Mutations in a minibinder against Fusobacterium Cas2

The target is the CRISPR-associated endoribonuclease Cas2 from Fusobacterium: MKIIVTYDIIKNKIRGEIADILFFYGLLRVQNSVFFGDIKKRKIKNLVKRIKSIELEEEDSIYIFKVCEKDFKNINFFGKSINLYYIEEDFIFI

The starting design is a 77-residue minibinder: SEEERQAQLALYRSFLGLLYPILDYVRERRAELDEKAIGNYGSPEYIRKKRAIDRLLAGLERAERTAIQQVRRLEAQ

Predicted starting complex, target first:
Amino acid sequence: MKIIVTYDIIKNKIRGEIADILFFYGLLRVQNSVFFGDIKKRKIKNLVKRIKSIELEEEDSIYIFKVCEKDFKNINFFGKSINLYYIEEDFIFI
Amino acid sequence: SEEERQAQLALYRSFLGLLYPILDYVRERRAELDEKAIGNYGSPEYIRKKRAIDRLLAGLERAERTAIQQVRRLEAQ
Repeated sequence: MKIIVTYDIIKNKIRGEIADILFFYGLLRVQNSVFFGDIKKRKIKNLVKRIKSIELEEEDSIYIFKVCEKDFKNINFFGKSINLYYIEEDFIFI
Repeated sequence: SEEERQAQLALYRSFLGLLYPILDYVRERRAELDEKAIGNYGSPEYIRKKRAIDRLLAGLERAERTAIQQVRRLEAQ
């Protein structure tokens, strides 16, 4: 399964922790705050769990786009300042 | 090496192929936010959502530009 992860995180320490997690799951950095790669479907829950364990600031956001080659509508969002939205709904945001 | 070049080309081309539909989807959601908020553009809820989506779009658009530049650089080698 291919995913794109993008984030906007204020504190450098927290930003570094998120990047380290994304590297650990085998994703490649394609831009400063954008990661891309293949991940096994079962590992996505663990990735989400690891990200949720990080204490984010109010203005922080993390977005995970799960993109099947035949289905581009599966999207996940994470952030303390924005309500998370379930992937089963075609709505990106709060 | 040529193997590294081809691997990087495959990476950025695959990324762009998936990024374009995501950009369209996020832009559609951005437009829907304005449609739903008609008459309420001063509300804190609208301002927070607009800021969040605009920041997301800016990040994705920067990634698009960078990936396009990398494809062009690698194709020219």

The site is a largely hydrophobic face of the target's β-sheet. Binder helix 1 lays Leu11, Phe15, Leu18 and Ile22 across a patch that includes target Ile4, Leu28, Val30, Phe36 and Val67. Helix 2 covers target Thr6, Tyr63 and Phe65 and makes polar contacts with Asp8 and Gln31. All structures and outcomes here come from computation, and none is measured.

1. R29E with T66D leaves predicted binding essentially unchanged. Aspartate keeps the hydrogen bond that binder Thr66 makes to target Gln31, while position 29 only grazes the target with either side chain. Neither mutation is kept.

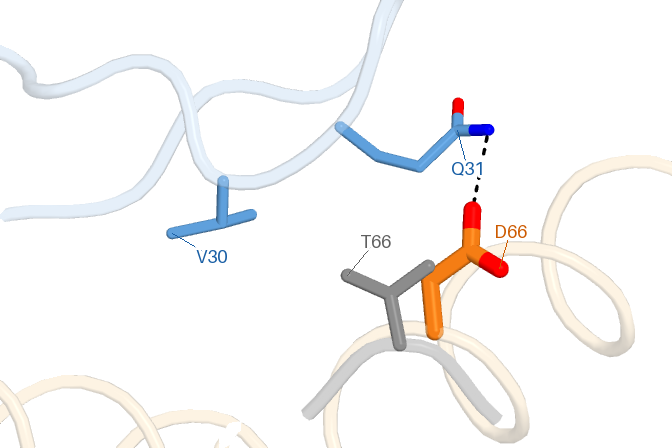
T66D beside target Val30 and Gln31, with the old side chain gray, the new one orange and target residues blue. Each close-up shows one of several predicted models, with close polar atoms joined by dashes; the text follows the consensus of the predictions, so the two can differ.

2. K36S scores level with the starting design. Neither lysine nor serine makes a lasting target contact from this part of helix 1, so there is probably little to gain or lose.

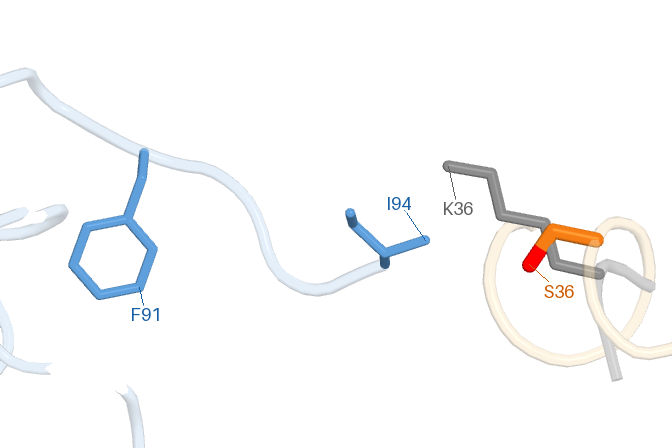
K36S with target Phe91 and Ile94.

3. With R55A, predicted binding is weaker. Alanine cannot replace the salt bridge from binder Arg55, on helix 2, to target Asp8. The binder also shifts, taking its Leu60 off target Thr6, and both losses may contribute.

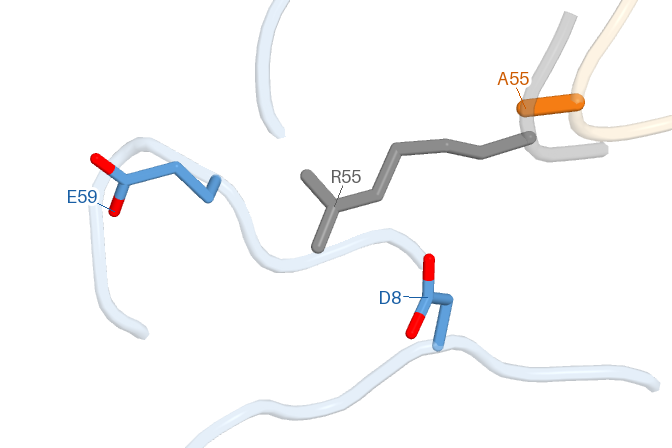
R55A with target Asp8 and Glu59.

4. R29W makes no appreciable difference to predicted binding. Where arginine only brushes target Asp90, tryptophan rests against Tyr63, and binder Leu19 settles onto target Ile4. The added packing brings no evident benefit, so Arg29 stays.

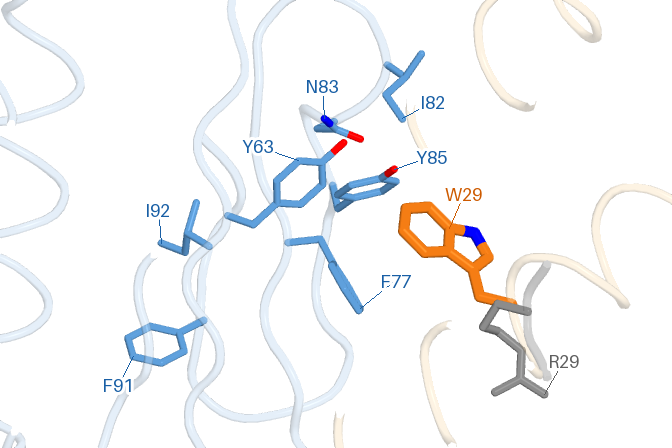
R29W among target residues including Tyr63, Phe77 and Phe91.

5. F15L scores below the starting design. The binder's Phe15 ring spans target Ile4, Val30, Val34 and Phe36, whereas leucine misses Val34, and helix 2 gives up some packing against target Thr6 and Gln31. A broad aromatic side chain seems to fill this patch better.

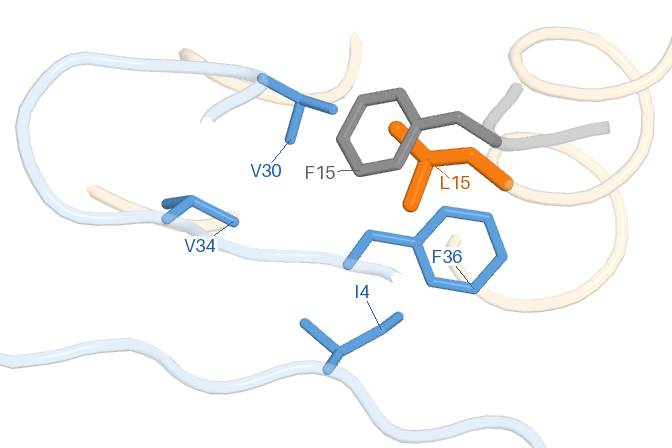
F15L with target Ile4, Val30, Val34 and Phe36.

6. R55Y greatly reduces predicted binding. Tyrosine cannot form the salt bridge to target Asp8, and since it fares worse than alanine, its bulk may be a further problem. The variant cannot be placed reliably on the target, so this remains a guess.

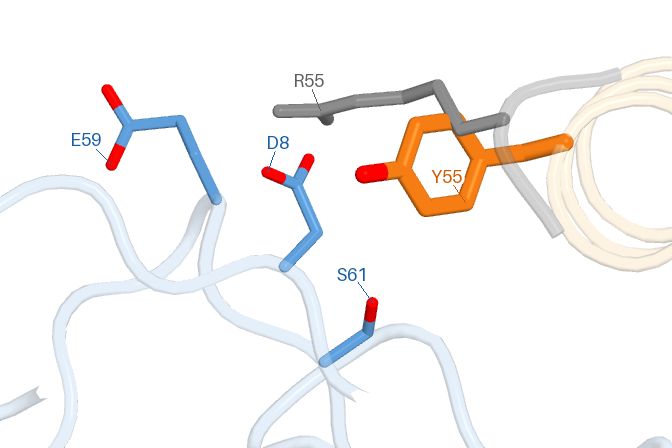
R55Y with target Asp8, Glu59 and Ser61.

7. Y25F scores about the same as the starting design. Binder Tyr25 lies against target Ile75 and Asp90, while phenylalanine finds no consistent partner, which suggests that those contacts contribute little.

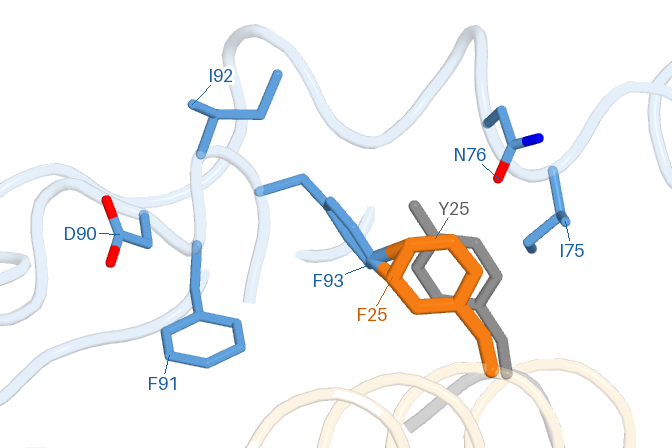
Y25F with nearby target residues including Ile75, Asp90 and Phe91.

8. For Y25L with L56F, predicted binding is much weaker, and no dependable model of the complex emerges. Binder Leu56 normally sits against target Tyr63 and Phe65, where a rigid ring may fit poorly. Binder Tyr25 is replaced too, however, so this variant cannot separate the effects.

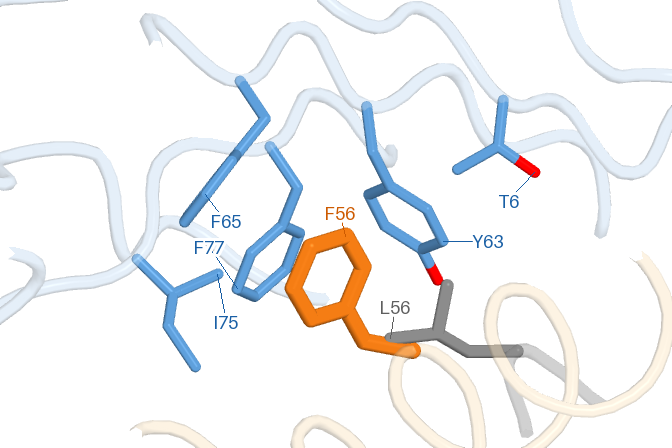
L56F with target residues including Thr6, Tyr63 and Phe65.

9. L19W scores far below the starting design. Binder Leu19 only just reaches target Ile4, which might suggest room to grow, but with tryptophan the binding mode becomes uncertain. The indole is plausibly too large for the space.

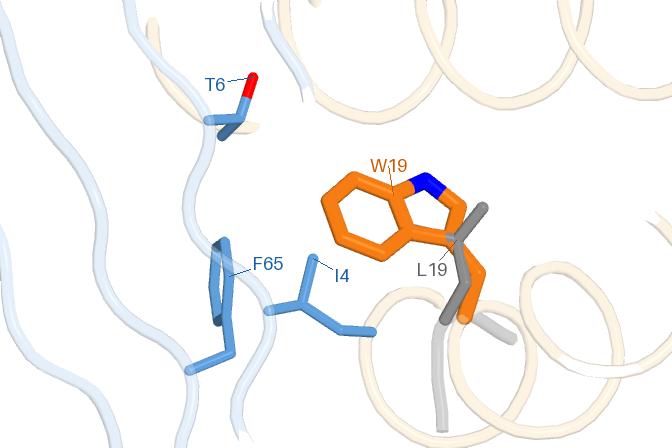
L19W with target Ile4, Thr6 and Phe65.

10. L19F also sharply reduces predicted binding, again leaving no reliable placement. With both aromatics faring badly, the likely reading is that the gap beside target Ile4 accommodates leucine but not a ring.

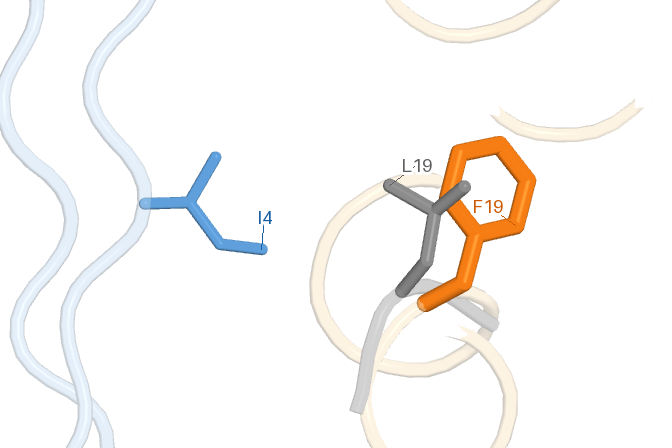
L19F beside target Ile4.

11. I22V improves predicted binding, and this variant becomes the best design so far. Binder Ile22 touches target Ile4, Phe65 and Val67, whereas valine keeps only Phe65. The contacts alone do not explain the gain, though the smaller side chain may let helix 1 seat more comfortably.

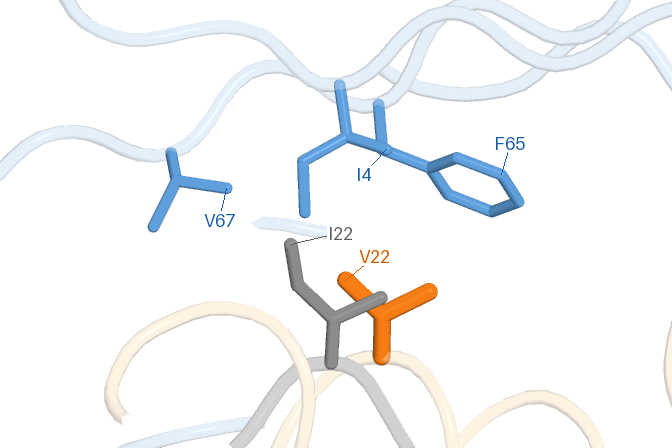
I22V with target Ile4, Phe65 and Val67.

12. Adding P21L and E28S to the Val22 design leaves predicted binding about where it is. Leucine reaches target Phe72, which proline does not steadily contact in this design, and binder position 28 has no regular partner either way. Neither mutation is carried forward.

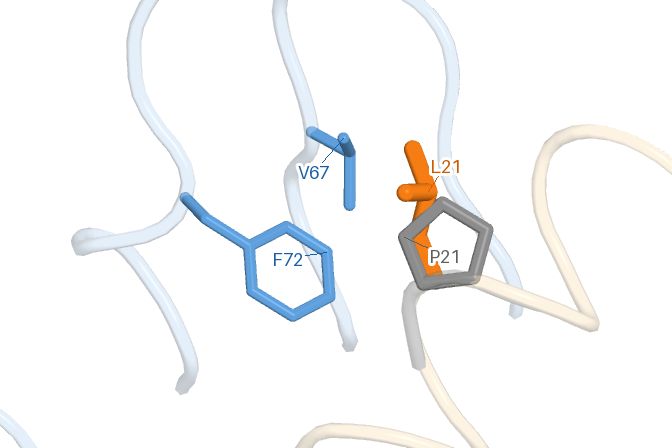
P21L near target Val67 and Phe72, with the old binder superposed on the new pose.

13. L11F scores above the best design so far and is kept alongside I22V. Phenylalanine retains leucine's contacts with target Leu28 and Phe36 and extends to Val30. As the binder adjusts, its Tyr12 leaves that valine and its Pro21 meets target Ile75. Fuller coverage of the hydrophobic patch probably accounts for the gain.

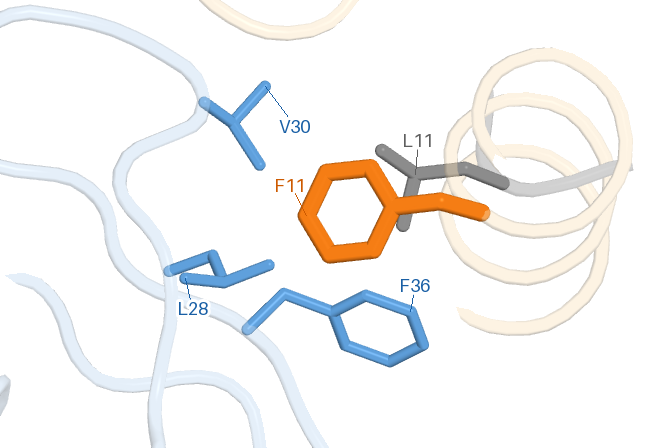
L11F with target Leu28, Val30 and Phe36.

14. With L18A and Y25R together, predicted binding is stronger, and both join the best design so far. Alanine stays against target Phe36 and Val67 but gives up Lys2 and Phe72. Binder Tyr25, by now lying on target Leu84 and Phe91, gives way to an arginine that forms a salt bridge with target Asp90. The charge pair, the reduced bulk at 18, or both could be responsible.

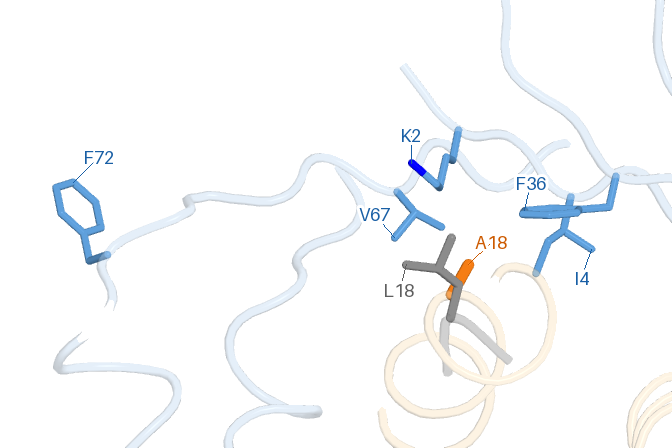
L18A with target Lys2, Ile4, Phe36, Val67 and Phe72.

15. L56S with L60R weakens predicted binding drastically. These helix 2 leucines cover target Tyr63, Phe65 and Thr6, and without them the binder has no well-defined position. Losing hydrophobic packing at 56 and burying a charge at 60 could each be costly.

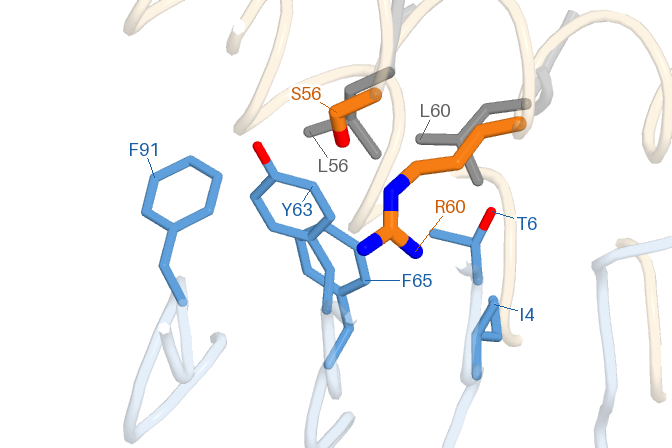
L56S and L60R, superposed on the earlier design's pose, with target residues including Thr6, Tyr63 and Phe65.

16. R25H scores on a par with the best design so far, so Arg25 stays. Histidine trades the salt bridge to target Asp90 for packing against Leu84 and Ile87. Either that packing compensates or this salt bridge is worth little by itself.

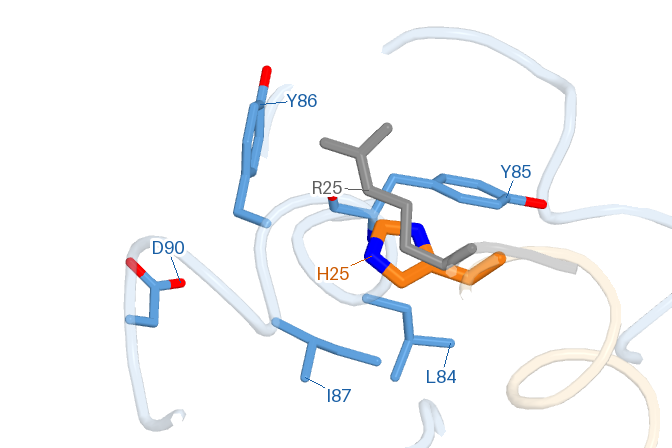
R25H with target residues including Leu84, Ile87 and Asp90.

17. Combining R29W and L60V reduces predicted binding. Binder Arg29, which in this design also pairs with target Asp90, becomes a tryptophan against target Phe65, while the shorter valine at 60 falls away from target Thr6. R29W is neutral in variant 4, but there it has no salt bridge to lose, so either mutation could carry the cost here.

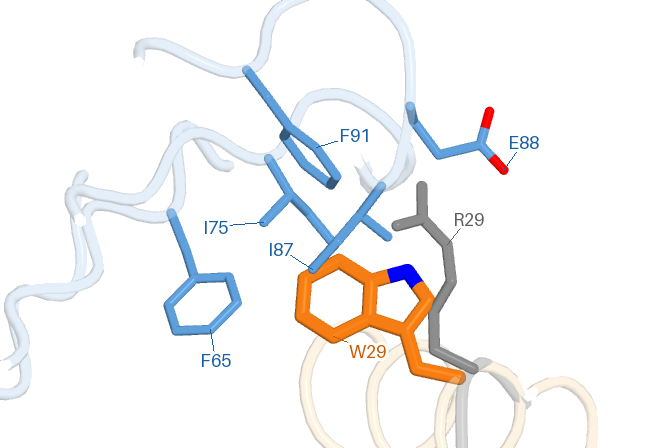
R29W near target residues including Phe65, Ile75 and Phe91, with the old binder superposed on the new pose.

18. L56F alone scores far below the best design so far. The ring keeps target Tyr63 but exchanges Phe65 for Thr6 as the binder moves. Leucine's shape seems to matter here beyond its hydrophobicity, and L56F may well be enough to explain variant 8.

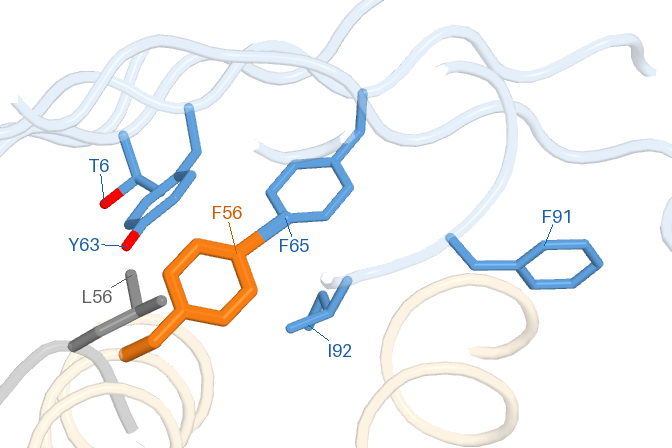
L56F with target Thr6, Tyr63, Phe65, Phe91 and Ile92.

The best design overall is variant 14, which carries L11F, L18A, I22V and Y25R. Its interface is confidently modelled, and its predicted binding is much stronger than the starting design's: SEEERQAQLAFYRSFLGALYPVLDRVRERRAELDEKAIGNYGSPEYIRKKRAIDRLLAGLERAERTAIQQVRRLEAQ

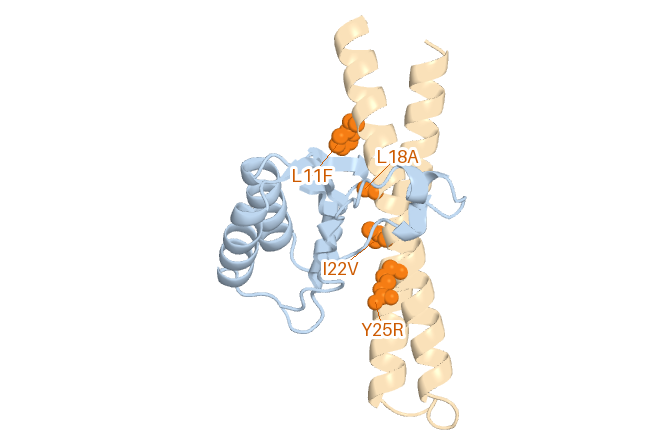
The final complex, with the target pale blue, the binder pale orange and side chains that differ from the start as orange spheres.

The predictions favor a binder that covers this sheet with carefully sized hydrophobic side chains. On helix 1, that means phenylalanine at 11 and 15 over target Val30 and Phe36, leucine at 19 beside target Ile4, and a compact valine at 22 on target Phe65. Alanine at 18 and arginine at 25 are favored as a pair, although histidine serves about equally at 25. On helix 2, the favored residue is leucine at 56, against target Tyr63 and Phe65, and probably also at 60, which is never mutated alone.

Around this core, the models pair binder arginines with target aspartates: Arg25 and Arg29 both reach Asp90. Binder Arg55 also looks worth keeping, since replacing it in the starting design reduces predicted binding, although its bridge to target Asp8 is absent from the final interface. The predictions argue against aromatic rings at binder positions 19, 55 and 56, shrinking Phe15, and making 56 and 60 polar together. Extra packing at the margins, from positions 21 or 29, shows no predicted benefit.